The target is elongation factor Ts from Bacteria candidate phyla.

Target sequence: MTSIEQIKALRDQTSASIADIQSSLEEAKGDEKKALEILNKKGQIKASKKTNRETKAGLIETYSHMEKIGVLVEINCETDFVAKNEEFVKFAHNLALQIASMNPESVDDLLSQDYIFENGKTIKNYLEVIIAKTGENITIKRFVRMELGGKDVSKNS

Starting nanobody, numbered sequentially along the chain: QLQLVESGGGLVQAGGSMRLSCAASRNINNYILGWHRQAPGKQRELVAKIFGRNTYYADSVKGRFTISRDNTKNTVYLQMNSLKVEDTAVYYCAAFSFYDLPTYWGQGTQVTVSS

Here is the predicted structure of the unmutated complex.
């Protein structure tokens, strides 16, 4: 039913993931025209809903700079598979470094910041790249930044 | 080696304004640039920092101080308005990059705000 030649042909015609192409070919029982129609509908639904999808998996990344600055950041995704993905984990680490370096005041402020490791990109742009690569919604839930000798950050945020 | 040289400090009356400059010996595009200050008997504290369009200000100076930079002159500025006696300190320019190990510091410039 599904062959590697069919998968390659659909990938060349679309920007869909290999997983979506395979599932669409299986649903269409190997009919490439039907698979393309299924892919187009999935792409429309996926694009319109991706940023609103619920995220219950993820990780809490930690970073300590010279034992003087500490960061905790919670980053969520849809499945444990993506939570263990190398690029997701790298994104989480780089986000902690960004927070340590530039003291964002909120998640919205963090998203608007220029990314310290790549000129011309914002943190939002970086997040969008990871969402595209993984095919899952990913959210920055919250963070805490503490600095030795800093103000009490509890309660009145 | 990145060298930082501050200028523009001095004596000013409360309510006045002053602009500090910090000239860097090399291109500053990839550095987080900042100003710290140290009042007599106190620990050095961050006042402001800048990277690209990102800025950060200590609560004590928000709305009164503005950090900016001119990459063509390799210079970072601190515009200080509505100065208070509590702003009296030695002000230090600093640069940091995650690609370089040490933080670079200037020699400092004295700012004295009189009542």
């Amino acid at each position: 039913m599904t062959s590697i030649e069919q998968i390659k042909a659909l990938r060349d015609q679309t920007s869909a993931s290999i997983a979506d192409i395979q599932s669409s070919l299986e649903e269409a029982k190997g009919d490439e025209k039907k698979a393309l129609e299924i892919l187009n509908k999935k792409g429309q639904i996926k694009a319109s809903k991706k940023t609103n999808r619920e995220t219950k998996a993820g990780l809490i990344e930690t970073y300590s700079h010279m034992e003087k600055i500490g960061v905790l950041v919670e980053i969520n995704c849809e499945t444990d598979f993506v939570a263990k993905n190398e690029e997701f984990v790298k994104f989480a680490h780089n986000l902690a470094l960004q927070i340590a370096s530039m003291n964002p005041e909120s998640v919205d402020d963090l998203l608007s910041q220029d990314y310290i490791f790549e000129n011309g990109k914002t943190i939002k742009n970086y997040l969008e790249v990871i969402i595209a690569k993984t095919g899952e919604n990913i959210t920055i839930k919250r963070f805490v930044r503490m600095e030795l000798g800093g103000k009490d950050v509890s309660k009145n945020s | 080696q990145l060298q930082l040289v501050e200028s523009g400090g001095g004596l000013v009356q409360a309510g006045g304004s002053m602009r500090l400059s910090c000239a860097a010996s090399r291109n500053i595009n990839n550095y987080i640039l900042g100003w710290h200050r140290q009042a007599p008997g106190k620990q050095r504290e961050l006042v402001a920092k800048i990277f690209g369009r990102n800025t950060y200000y200590a609560d004590s100076v928000k709305g009164r101080f503005t950090i900016s930079r001119d990459n063509t002159k390799n210079t970072v500025y601190l515009q200080m308005n509505s100065l208070k006696v509590e702003d009296t300190a030695v002000y230090y320019c600093a640069a940091f990059s995650f690609y370089d190990l040490p933080t670079y510091w200037g020699q400092g410039t004295q700012v004295t705000v009189s009542s």

Every structure and outcome here was computed, and none was measured in a laboratory.

The first step was p.Tyr56Val, in the binder's CDR2, where the tyrosine lay against target Asn103. With this mutation applied, predicted binding was about the same, so the starting design remained the running best. Valine touched target Met102 as well as Asn103. Elsewhere the binder gained contact with target Asn119 but lost, among other things, its Lys49 hydrogen bond to Asn103, so gains and losses may have cancelled.

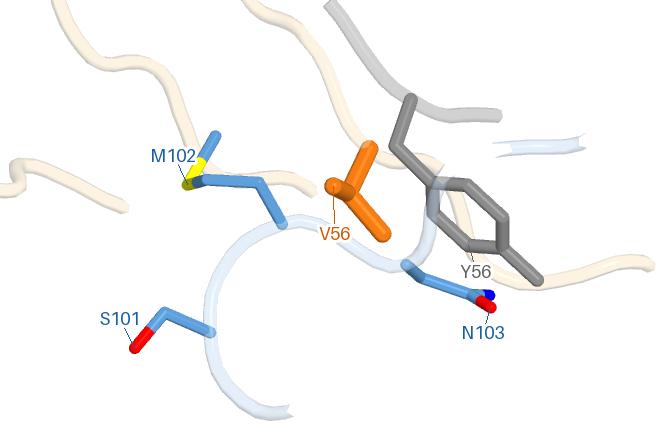
The p.Tyr56Val site, with the old side chain in gray, the new one in orange, and target Ser101, Met102 and Asn103 in blue. Here and below, any dashes link polar atoms that lie close in one sampled model; only those that persist from model to model count as bonds in the text.

Next came p.Leu33Met/p.Asn54Ser. Leu33, in CDR1, had no lasting contact with the target, while Asn54, in CDR2, touched target Gln113 and Asp114 and hydrogen-bonded to the latter's backbone. Placed in the running best, the pair improved predicted binding, and both mutations were carried forward. Met33 also stayed off the target, Ser54 kept the hydrogen bond and the Gln113 contact, and binder Tyr99 now reached target Leu97. The smaller serine may fit this target loop more easily, but neither mutation was tested alone.

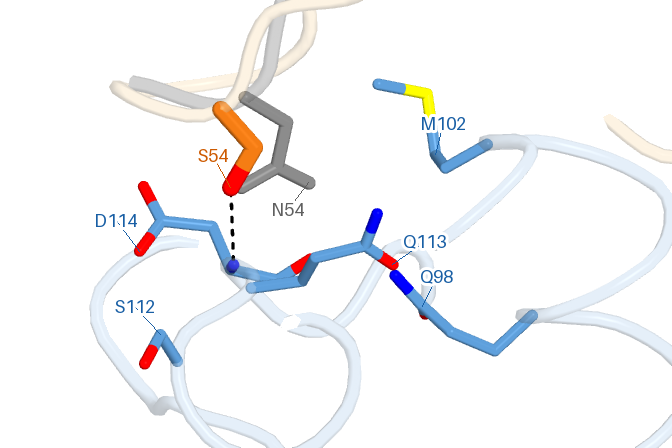
The p.Asn54Ser site, with target Gln113 and Asp114.

In p.Tyr56Gln/p.Phe98Leu, the tyrosine beside target Asn103 changed together with a CDR3 phenylalanine nestled among target Leu97, Ser101, Ile116 and Phe117. Compared with the running best, the computed result was far worse. The binder could not be placed reliably, leaving no new contacts to read. Leucine may fill that largely hydrophobic patch less well than a ring, though either mutation could have been responsible.

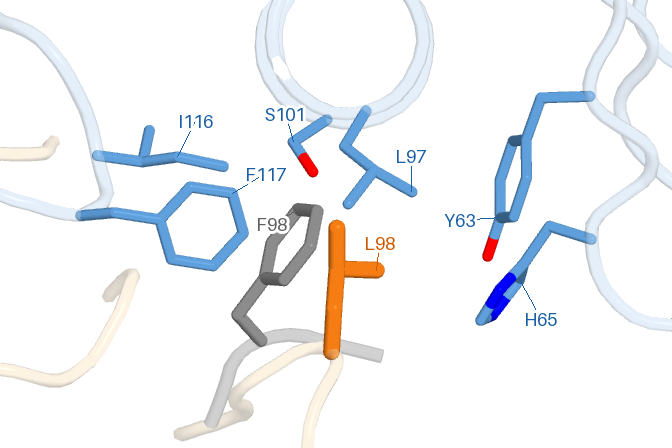
The p.Phe98Leu site, with target Leu97, Ser101, Ile116 and Phe117.

The mutation p.Lys49Ser shortened a CDR2 lysine that touched target Met102 and hydrogen-bonded to Asn103 and the Ser101 backbone, close to the like charge of target Arg145. With serine there, binding was predicted to fall sharply, and the binder's position became uncertain. Serine is probably too short to make those bonds, which seem to have outweighed any repulsion from the arginine.

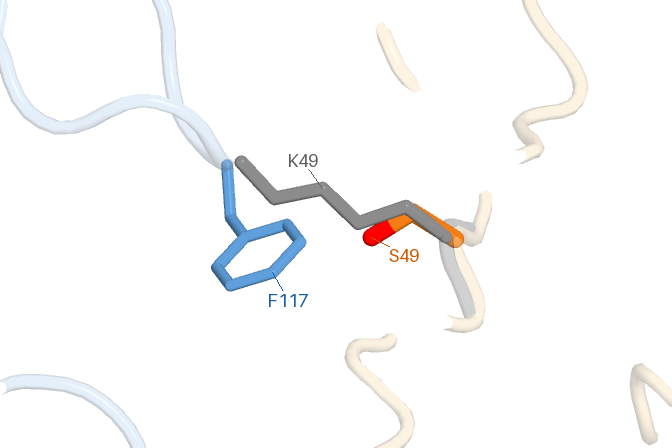
The p.Lys49Ser site, with target Phe117 and the old binder overlaid on the new pose.

The step p.Ile32Gly removed a CDR1 side chain that rested on target Met102. When it was applied, modelled binding weakened greatly. No dependable arrangement emerged. Glycine offers the methionine no hydrophobic side chain and may also loosen the binder's loop.

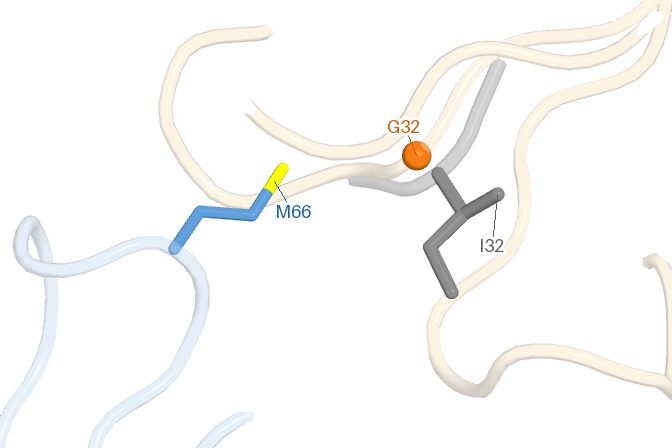
The p.Ile32Gly site, with target Met66 and the old binder overlaid on the new pose.

Then p.Arg53Ser replaced a CDR2 arginine that held target Asp114 through packing, a salt bridge and a backbone hydrogen bond. In the running best, it shifted predicted binding far downward. Serine kept only the backbone bond, and binder Tyr99 lost touch with target Leu97. Because the main-chain interaction survived, the loss pointed to the arginine's charge and reach.

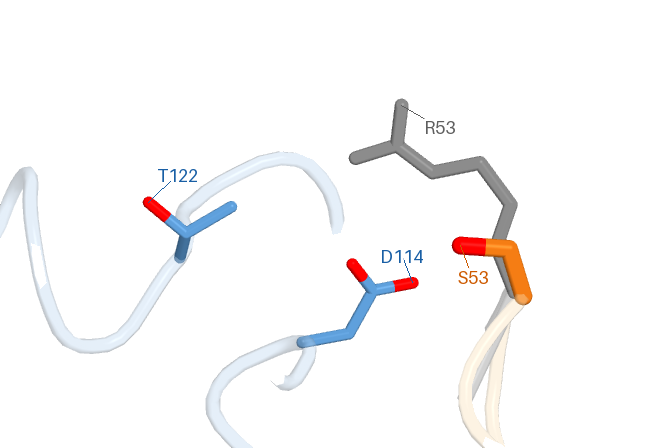
The p.Arg53Ser site, with target Asp114 and Thr122.

The pair p.Ser54Leu/p.Tyr99Arg altered the serine beside target Gln113 and Asp114, along with a CDR3 tyrosine that touched target Leu97 and Phe117 and made a backbone hydrogen bond to His65. Against the running best, the prediction was much worse, and it gave no trustworthy placement. Leucine might crowd the target loop, and arginine would bring a charge to a hydrophobic surface, but these effects could not be separated.

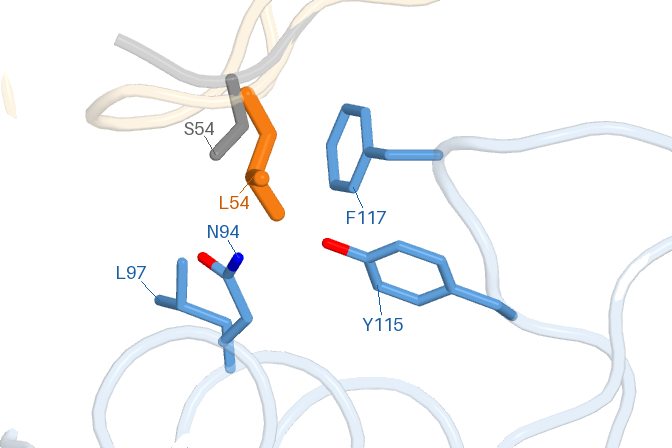
The p.Ser54Leu site, with target Leu97, Tyr115 and Phe117 and the old binder overlaid on the new pose.

With p.Arg53Gly/p.Phe98Ile, the changes fell on the salt-bridge partner of target Asp114 and the ring against target Leu97, Ile116 and Phe117. Expected binding dropped steeply, and the complex was poorly defined. Losing the arginine had already proved costly alone, so this step said little about isoleucine.

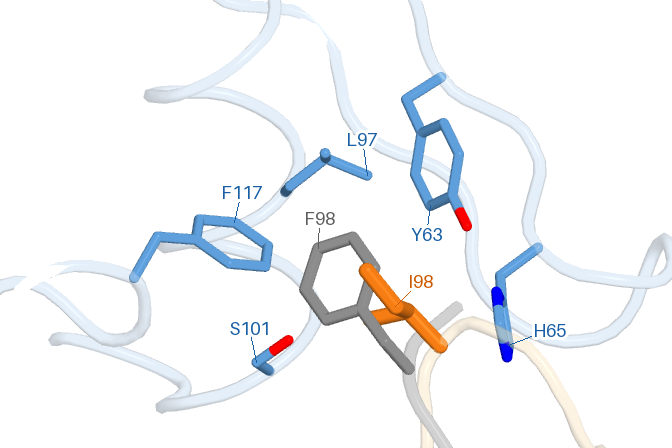
The p.Phe98Ile site, with target Leu97, Ser101 and Phe117 and the old binder overlaid on the new pose.

The mutation p.Arg53Asp reversed the charge of the residue paired with target Asp114. When it was introduced, predicted binding became far weaker, with no settled orientation for the binder. Aspartate cannot form that salt bridge and would probably repel the target's carboxylate.

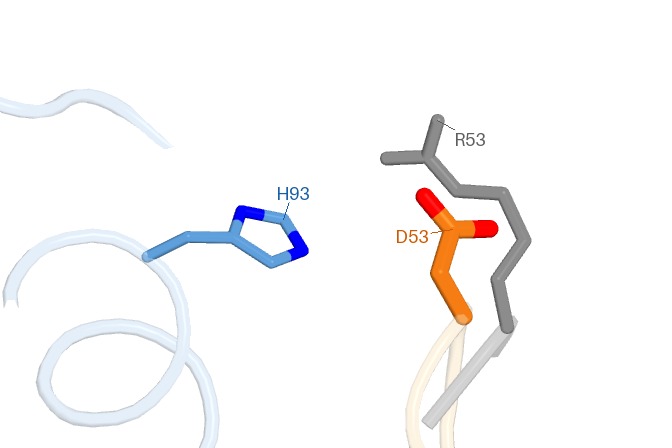
The p.Arg53Asp site, with target His93 and the old binder overlaid on the new pose.

Next, p.Tyr56Asn put a small amide in place of the ring lying on target Asn103. Placed in the running best, it shifted computed binding unfavorably. Asparagine still touched Asn103 and added a hydrogen bond to its backbone, but binder Lys49 lost its bond to that residue and binder Tyr99 left target Leu97. Since valine had been tolerated in the starting design, nonpolar surface may matter more here than an added hydrogen bond.

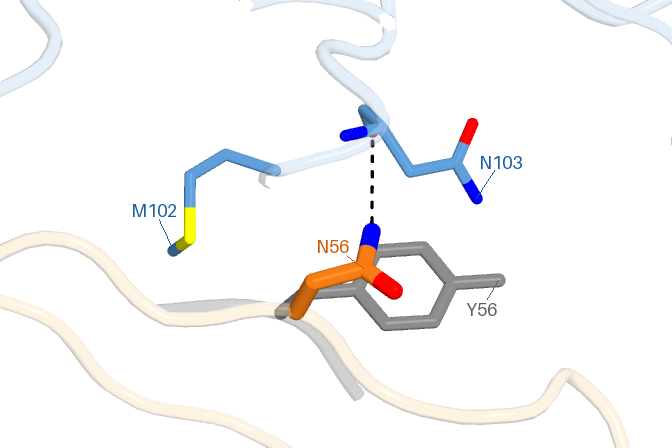
The p.Tyr56Asn site, with target Met102 and Asn103.

The step p.Phe51His/p.Phe98Leu changed a CDR2 ring that touched target Met102, Asp114, Ile116 and Asn119, and the CDR3 ring that shared Ile116 with it. Relative to the running best, the modelled outcome was far worse. His51 retained only Met102 and Ile116, Leu98 no longer reached target Leu97 or Ser101, and binder Tyr99 also lost Leu97. Thinner hydrophobic packing was the likely cause, though each mutation's share was unknown.

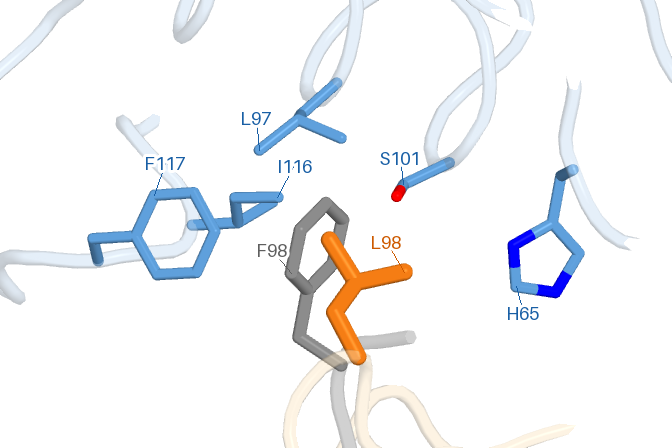
The p.Phe98Leu site, with target His65, Leu97, Ile116 and Phe117.

In p.Tyr56Gln/p.Phe98Met, flexible side chains replaced the rings on target Asn103 and on the patch around target Leu97. With both applied, predicted binding went down markedly. Gln56 touched target Met102 and Asn103 and bonded to their backbones, while Met98 kept only target Ile116 and Phe117. Binder Lys49 lost its Asn103 bond, and binder Tyr99 its Leu97 contact. The new polar bonds apparently could not make up for what was lost.

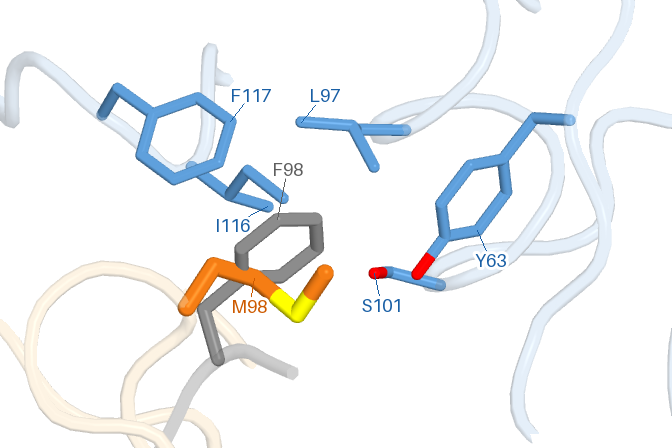
The p.Phe98Met site, with target Leu97, Ser101, Ile116 and Phe117.

The pair p.Arg53Gly/p.Tyr99Phe removed the side chain bridging to target Asp114 and the hydroxyl of the tyrosine beside target Leu97 and Phe117. When it was applied, computed binding weakened severely, and the binder had no reliable placement. The missing salt bridge could have accounted for this, leaving the phenylalanine's own effect unresolved.

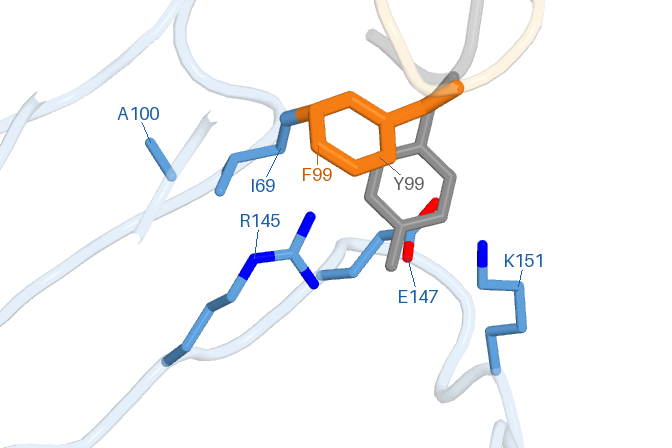
The p.Tyr99Phe site, with target Ile69, Ala100 and Arg145 and the old binder overlaid on the new pose.

Then p.Phe51Val/p.Arg53Gln changed the ring spanning target Met102 and Ile116 and the arginine on target Asp114. Set into the running best, these mutations greatly reduced expected binding. The geometry was too uncertain to interpret, although valine's smaller surface and glutamine's lack of charge were both plausible causes.

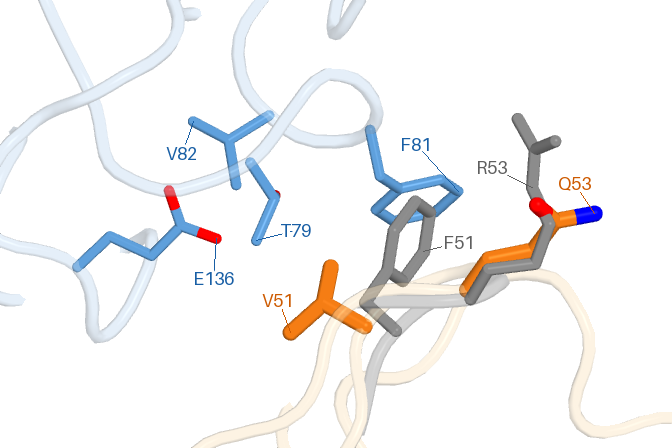
The p.Phe51Val/p.Arg53Gln sites, with target Thr79, Phe81, Val82 and Glu136 and the old binder overlaid on the new pose.

The mutation p.Tyr99Phe was then made alone, at the tyrosine that touched target Leu97 and Phe117 and bonded through its backbone to target His65. Against the running best, the prediction was far better, and this design took its place. Phe99 kept only the Phe117 contact, while binder Ile32 gained target Ile116. These contacts did not explain so large a gain, though shedding a hydroxyl may make the ring easier to bury. In hindsight, the glycine had probably driven the loss in p.Arg53Gly/p.Tyr99Phe.

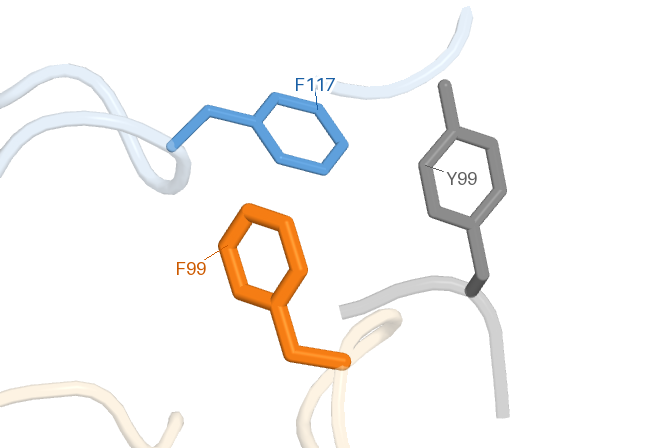
The p.Tyr99Phe site, with target Phe117 and the old binder overlaid on the new pose.

On this background, p.Tyr56Ser replaced the ring beside target Asn103. With serine in place, modelled binding fell a long way, and no clear binding mode remained. Small, polar serine probably offered too little packing surface, consistent with the earlier contrast between valine and asparagine.

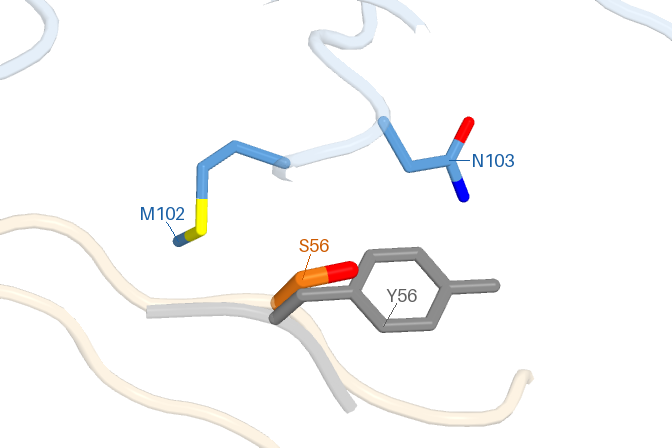
The p.Tyr56Ser site, with target Met102 and Asn103.

The step p.Ser54His enlarged the residue that touched target Gln113 and bonded to the Asp114 backbone. When it was applied, predicted binding weakened sharply, and the binder could not be positioned with confidence. Crowding was a reasonable inference, and would also fit the earlier pair that put leucine here.

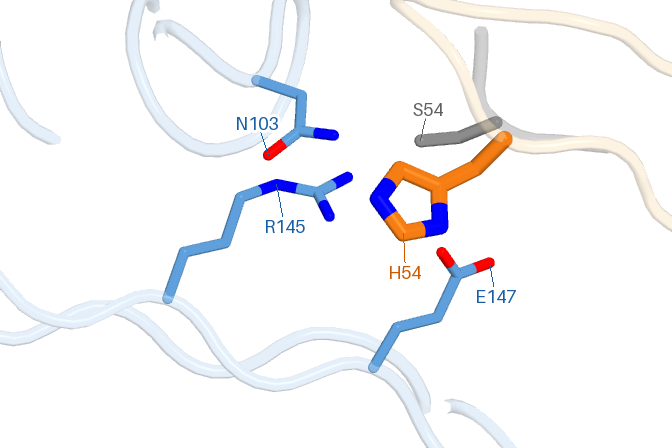
The p.Ser54His site, with target Asn103, Arg145 and Glu147 and the old binder overlaid on the new pose.

The mutation p.Arg53Asp was tried again, now alongside binder Phe99, with the arginine still salt-bridged to target Asp114. Placed in the running best, it shifted computed binding far downward and left the complex ill defined. The improved CDR3 evidently could not offset facing one negative charge with another.

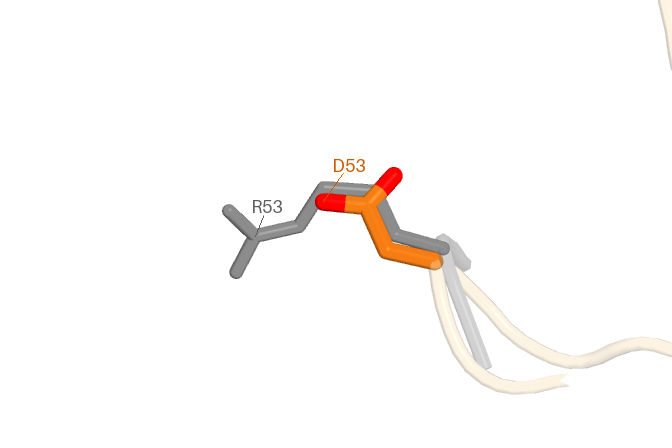
The p.Arg53Asp site, with the old binder overlaid on the new pose and no target residue near enough to draw.

The best design overall carried p.Leu33Met/p.Asn54Ser/p.Tyr99Phe. It was predicted to bind far better than the start, with a confidently modelled interface.

Final sequence: QLQLVESGGGLVQAGGSMRLSCAASRNINNYIMGWHRQAPGKQRELVAKIFGRSTYYADSVKGRFTISRDNTKNTVYLQMNSLKVEDTAVYYCAAFSFFDLPTYWGQGTQVTVSS

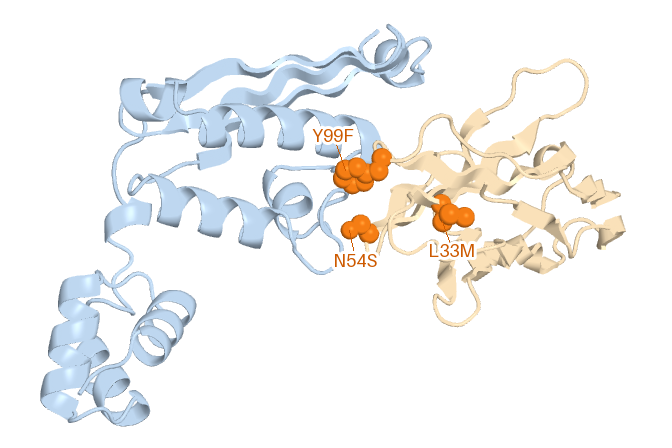
The whole final complex, with the target in pale blue, the binder in pale orange and the side chains that differ from the start as orange spheres.

The predictions favored a binder that covers target Leu97, Met102, Ile116 and Phe117 with hydrophobic side chains: isoleucine at binder position 32 and phenylalanines at 51, 98 and 99, although 51 and 98 were only ever changed alongside another residue. Around that core, they favored binder Arg53 for its salt bridge to target Asp114, binder Lys49 for its hydrogen bonds to target Ser101 and Asn103, and a small residue at 54, where serine arrived together with Met33. Binder position 56 suited tyrosine, or valine in the starting design, against target Asn103. The changes to avoid, by the same predictions, were removing or reversing the charge at 53, cutting back 32 or 49, adding bulk at 54, putting a small polar residue at 56, and giving up the aromatic rings of the core.